# Side-chain swaps in a minibinder against VapC

The binder covers a patch of the bacterial ribonuclease VapC where helices meet neighbouring loops and strands. This surface mixes alanines and larger nonpolar side chains with acidic groups and exposed backbone. The binder has 71 residues and faces it mainly with its first and third helices.

Target sequence: MLVVDASCLFEVVADTPRASQIAARLAADIDQAAPHVIDAEVFGVIRAQHLRGQLDATAAAQAVADLKDWPGERFGHRRLLERAWQLRDSVRGWDALYVALAESFDATLLTLDARLARAHGPTCRIDVLD

Starting binder: RRRSRRERRRAWKRWFIRLAKKQFGLPDDDDDDDDDDLDAKLEELLQYADSGDASEKNAAWKAALLRLLAR

Every structure and outcome here is a model's prediction, and none comes from an experiment. Each variant is made from the running best, initially the starting binder, and compared with it.

## R to K at position 71

Gain, loss or no change in predicted binding from this swap?

Result: No change. The binder's last residue, R71, hydrogen-bonds to the backbone of target A28, while lysine only grazes target A27 and A28. That bond appears to contribute little. The swap is not kept.

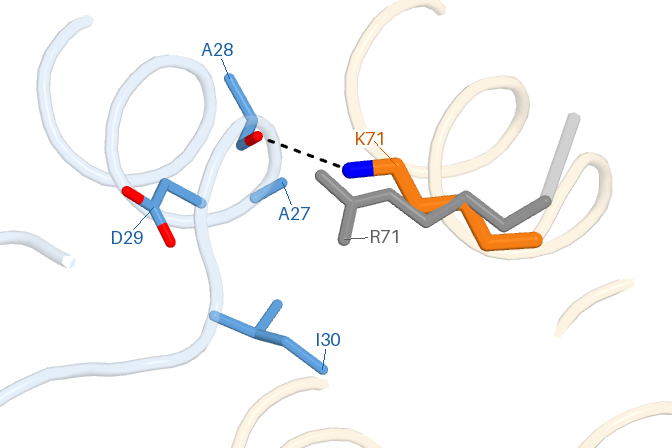
R to K at position 71, with the old side chain gray, the new one orange and target A27, A28, D29 and I30 blue. Only one of the repeated predictions is pictured each time, with dashes for its possible hydrogen bonds; the text goes by what most predictions agree on, which may be fewer bonds.

## R to M at position 2

Would this swap help or hurt the modelled interaction?

Result: Neither, really. In the binder's opening loop, R2 forms salt bridges with target D31 and E73, and methionine gives up both. Competition from water may make such bridges worth little. R2 stays.

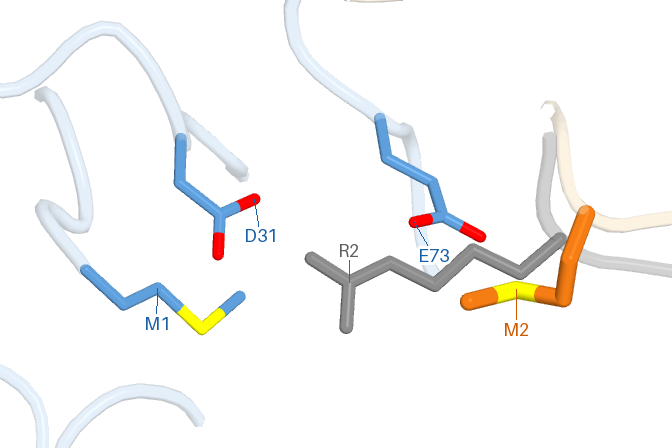
R to M at position 2, with target M1, D31 and E73.

## A to V at position 64

Weaker or stronger: predicted binding with this swap?

Result: Stronger. On the binder's third helix, alanine touches only target A24, whereas valine reaches target A23, A24 and A27. Its extra methyl groups plausibly cover this alanine patch better, though contacts around binder W12 also shift. V64 joins the running best.

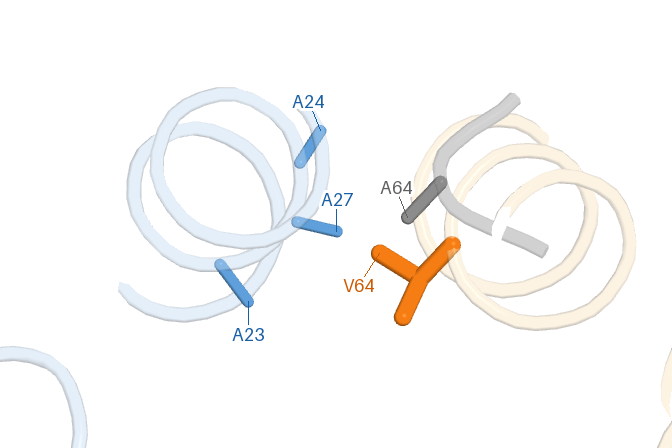
A to V at position 64, with target A23, A24 and A27.

## R to L at position 71

If this were the only difference from the running best, would computed binding remain the same?

Result: No, it would increase. Binder R71 has no lasting contact by now, while leucine rests against target I30. This nonpolar pairing seems to outweigh the loss of binder R2's salt bridges and binder R9's contact with that isoleucine. L71 is carried forward.

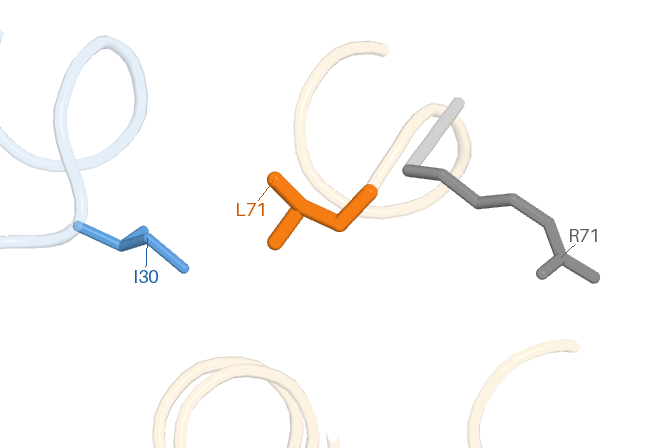
R to L at position 71, with target I30.

## F to I at position 16

Does this swap favour predicted binding or disfavour it?

Result: Disfavours it, by a wide margin. From the binder's first helix, F16 lies against target A23, L26 and A27. Isoleucine holds none of these contacts. It too is hydrophobic, so the ring's reach and shape probably matter. F16 stays.

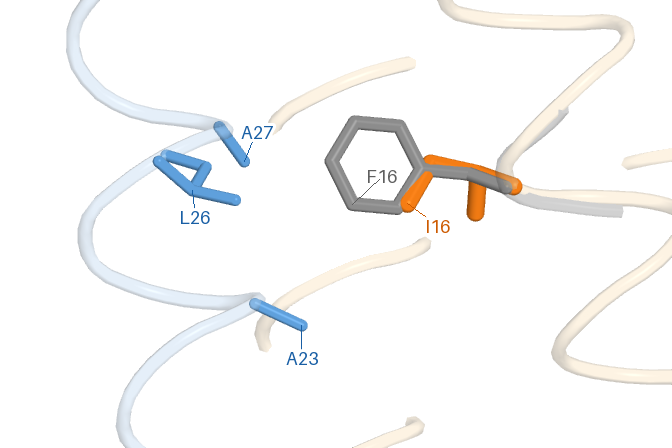
F to I at position 16, with target A23, L26 and A27.

## V to A at position 64

Would this variant hurt the binder's modelled grip?

Result: No, binding is predicted to hold steady. Alanine keeps target A24 but loses A23 and A27. Valine's earlier advantage does not show with binder L71 present, and the contacts do not explain why. The running best retains V64.

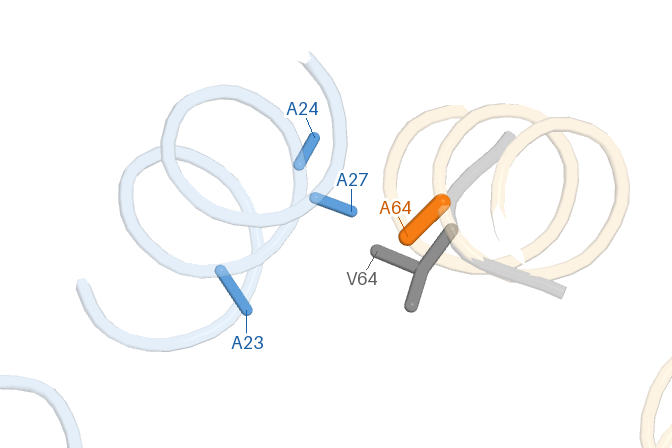
V to A at position 64, with target A23, A24 and A27.

## L to F at position 19

Gain, loss or no change in computed binding?

Result: Loss. On the binder's first helix, L19 meets target V12 and D66, and phenylalanine adds target V13. However, binder R18, K22 and Q23 lose hydrogen bonds to the target, suggesting that the bulkier ring displaces its neighbours. L19 stays.

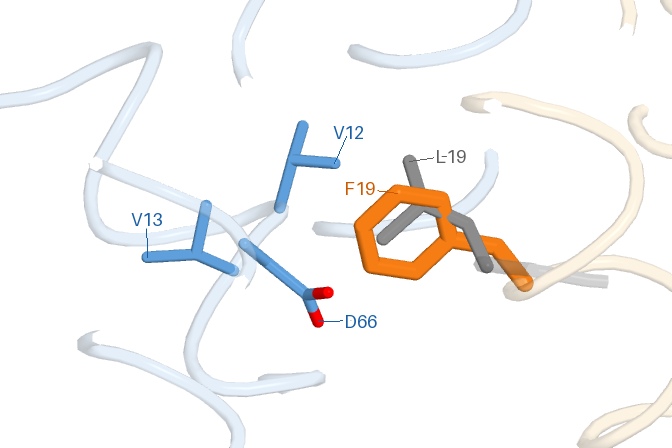
L to F at position 19, with target V12, V13 and D66.

## R to H at position 1 and K to R at position 22

Would these swaps help or hurt the predicted interaction?

Result: Neither, really. Binder position 1 has no steady partner either way. At first-helix position 22, arginine keeps the salt bridge to target D66 and trades a hydrogen bond to target V13's backbone for contact with target Q62. Preserving the charge may suffice. Neither swap is kept.

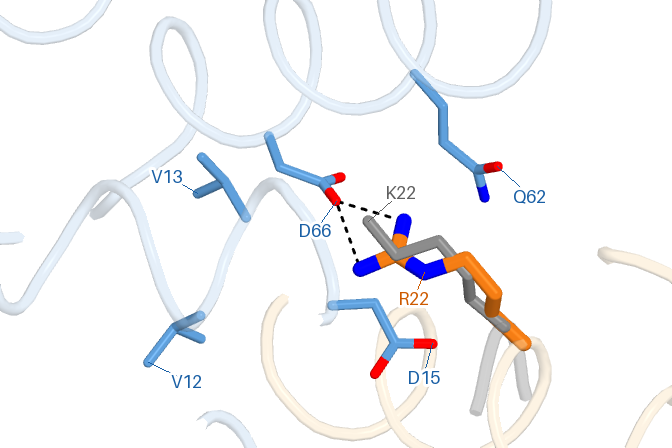
K to R at position 22, with target V13, Q62 and D66.

## W to N at position 15 and W to T at position 61

Weaker or stronger: modelled binding with this pair?

Result: Far weaker. Binder W15 sits among target L9, V12, L26, D69, W70 and P71 and hydrogen-bonds to target D66's backbone. Binder W61, on the third helix, covers target S20 and A23. With both replaced by small polar residues, the binder cannot be placed reliably. Lost nonpolar burial is a likely cause, but neither swap can be singled out. Both are dropped.

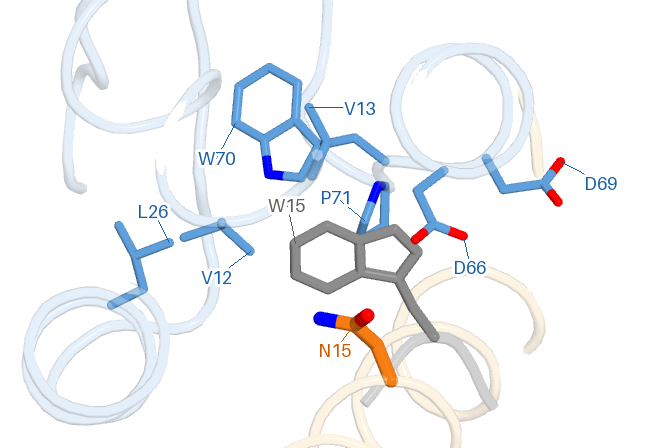
W to N at position 15, with target V12, L26, D66, W70 and P71.

## R to K at position 9 and L to E at position 19

If only these swaps differed from the running best, would predicted binding remain the same?

Result: No, it would decrease. Binder position 9 just brushes target I30 either way. Binder E19 still touches target V12 and D66, but brings a negative charge beside that aspartate. Repulsion is plausible, though the swaps are not tested separately. Neither is kept.

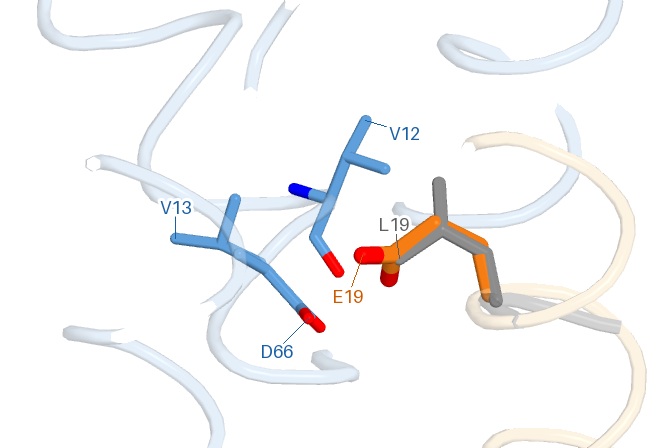
L to E at position 19, with target V12, V13 and D66.

## R to P at position 8 and W to Y at position 15

Does this pair favour computed binding or disfavour it?

Result: Disfavours it. Proline removes binder R8's salt bridge to target D31 and may distort the first helix. Tyrosine keeps the hydrogen bond to target D66's backbone but loses target L9, V12 and L26. Either swap could be responsible, and both are dropped.

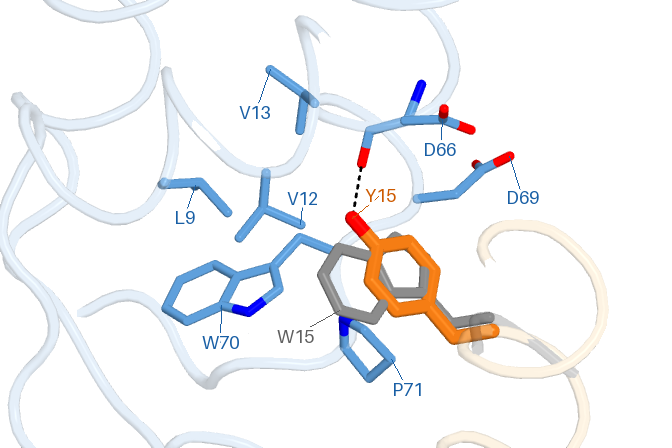
W to Y at position 15, with target L9, V12, D66, W70 and P71.

## R to K at position 1

Would this variant hurt the binder's predicted grip?

Result: No, binding is expected to hold steady. Neither residue makes a lasting target contact from the tip of the binder, and the charge is conserved. R1 stays.

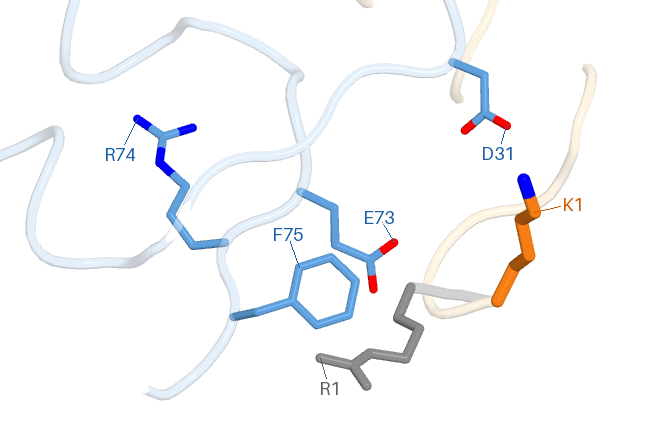
R to K at position 1, with target D31, E73, R74 and F75.

## A to R at position 60 and R to H at position 67

Gain, loss or no change in modelled binding?

Result: No change. On the binder's third helix, R60 keeps alanine's contact with target S20 and adds Q21, while H67 lies against target A27 and A28 as arginine does. Binder R2 regains its salt bridges without evident benefit. Neither swap is kept.

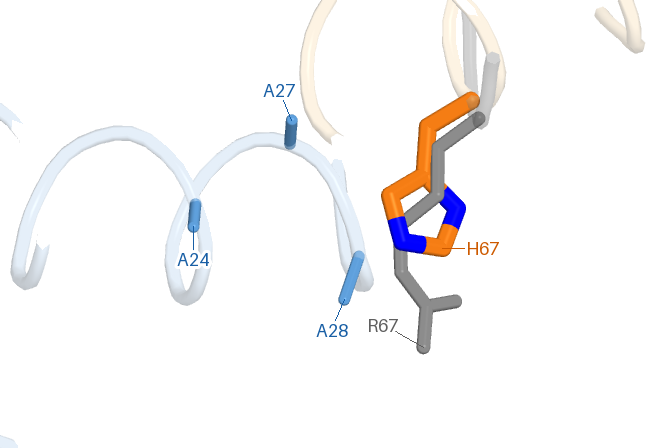
R to H at position 67, with target A24, A27 and A28.

## W to E at position 12

Would this swap help or hurt the computed interaction?

Result: Hurt. On the binder's first helix, W12 touches target I30, Q32, W70 and P71 and hydrogen-bonds to I30's backbone. Glutamate retains only the packing against target I30 and P71. A charged group probably suits this largely nonpolar spot poorly. W12 stays.

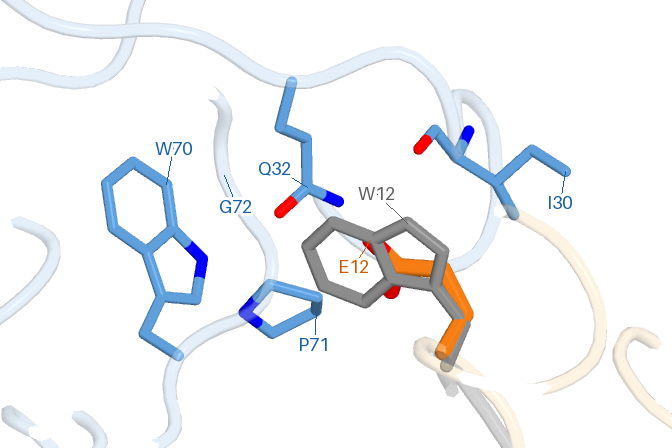
W to E at position 12, with target I30, Q32, W70 and P71.

## R to I at position 8 and E to P at position 56

Weaker or stronger: predicted binding with these swaps?

Result: Stronger. Isoleucine gives up the salt bridge to target D31 without finding a new partner, and third-helix position 56 has no steady contact before or after. Elsewhere, binder R3 and R67 gain hydrogen bonds to the backbone of target P71 and A28, respectively. The benefit may be indirect, and neither swap can claim it alone. Both join the running best.

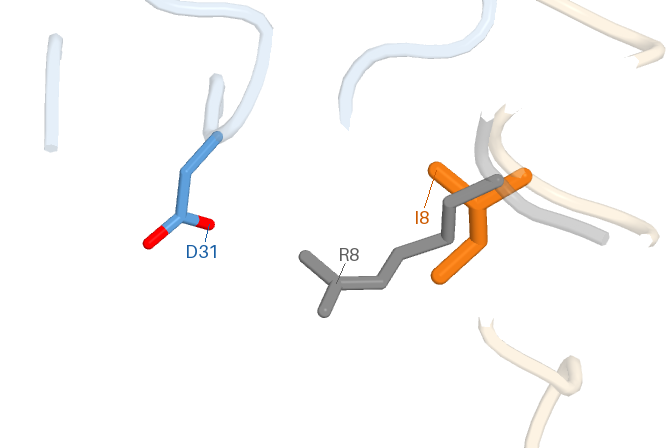
R to I at position 8, with target D31.

## R to E at position 18 and V to A at position 64

If these were the only differences from the running best, would modelled binding remain the same?

Result: No, it would decrease. On the binder's first helix, R18 forms salt bridges with target D66 and D69, whereas glutamate hardly reaches D66. Binder A64 again loses target A23 and A27. That swap alone is neutral in an earlier background, which points toward the charge reversal without proving it. Both are dropped.

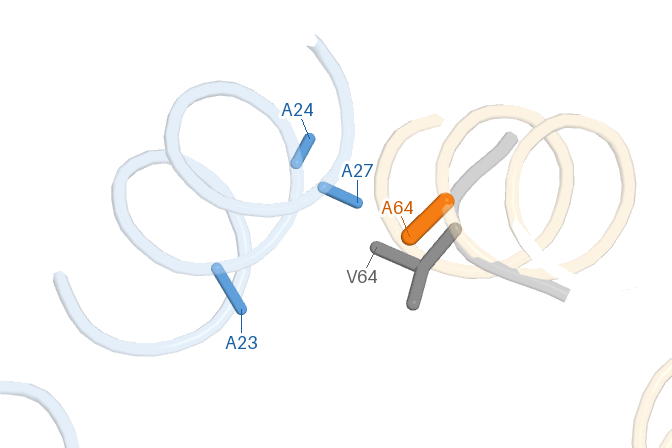
V to A at position 64, with target A23, A24 and A27.

## W to M at position 12 and K to R at position 22

Does this pair favour predicted binding or disfavour it?

Result: Neither, it seems. Like glutamate, methionine loses target W70 and the backbone hydrogen bond, but it is nonpolar and still touches target I30, Q32 and P71. Packing may therefore matter more than that bond. Binder R22 again preserves the bridge to target D66. Neither swap is kept.

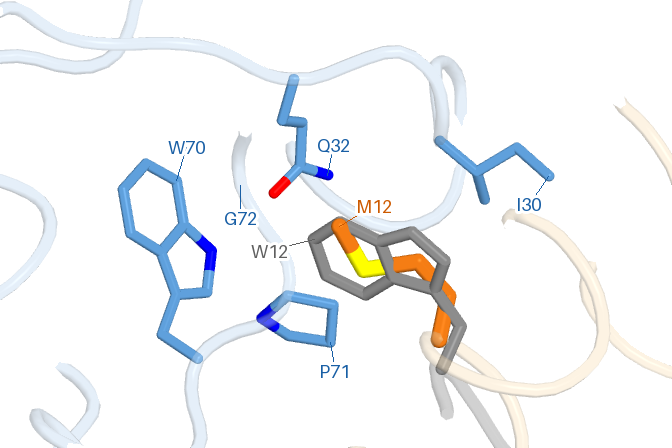
W to M at position 12, with target I30, Q32, W70 and P71.

## W to F at position 15 and Q to A at position 23

Would this variant hurt the binder's computed grip?

Result: No, binding is predicted to hold steady. Phenylalanine rests against target D66, W70 and P71 but lacks tryptophan's hydrogen bond. Like tyrosine, it loses target L9, V12 and L26, so that loss alone seems not to explain the tyrosine variant. Alanine removes binder Q23's hydrogen bond to target D15. Neither swap is kept.

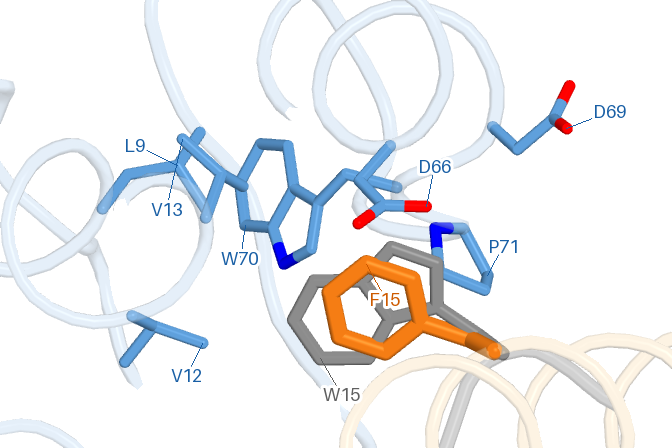
W to F at position 15, with target L9, V12, D66, W70 and P71.

## D to V at position 28

Gain, loss or no change in predicted binding?

Result: No change. This binder loop position has no stable target contact as aspartate or valine, so the added nonpolar surface presumably goes unused. D28 stays.

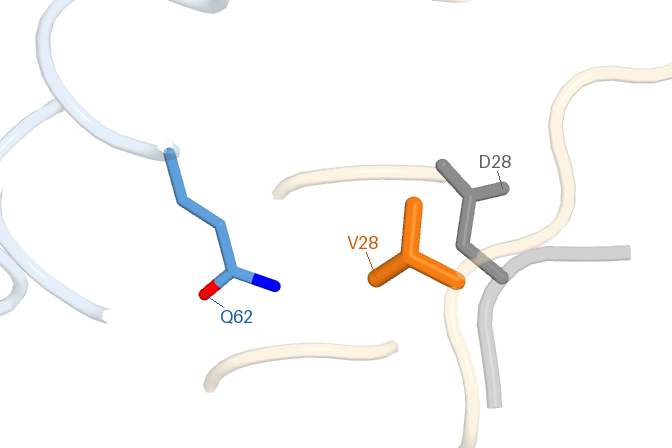
D to V at position 28, with target Q62.

## The final design

The overall best carries R to I at position 8, E to P at position 56, A to V at position 64 and R to L at position 71. It is predicted to bind far better than the starting binder.

Final binder: RRRSRREIRRAWKRWFIRLAKKQFGLPDDDDDDDDDDLDAKLEELLQYADSGDASPKNAAWKAVLLRLLAL

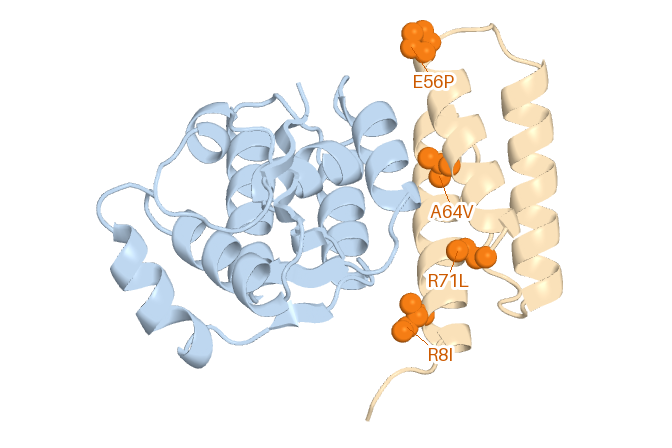
The final complex, with the target pale blue, the binder pale orange and side chains that differ from the start as orange spheres.

## What this target wants from a binder

The predictions favour a nonpolar face on the binder's first helix. Position 16 prefers phenylalanine against target A23, L26 and A27. Position 15 suits an aromatic ring near target W70 and P71, and position 12 a large nonpolar side chain beside target I30. Tryptophan serves at both, with F15 and M12 each tolerated in a paired variant. Position 19 does best with leucine. Alongside these, positive side chains at binder positions 18 and 22 complement target D66 and D69.

Toward the binder's other end, the predictions favour modest nonpolar additions: leucine at 71 against target I30 and, less consistently, valine at 64 over the target's alanines. Binder I8 and P56 help as a pair, although neither holds a target contact.

The swaps to avoid are isoleucine at 16, phenylalanine at 19, glutamate at 12, and small polar residues at 15 and 61 together. Paired variants also caution against glutamate at 18 or 19, near the target's aspartates, and against combining P8 with Y15. The swaps tried at binder loop positions 1, 2 and 28 make little predicted difference.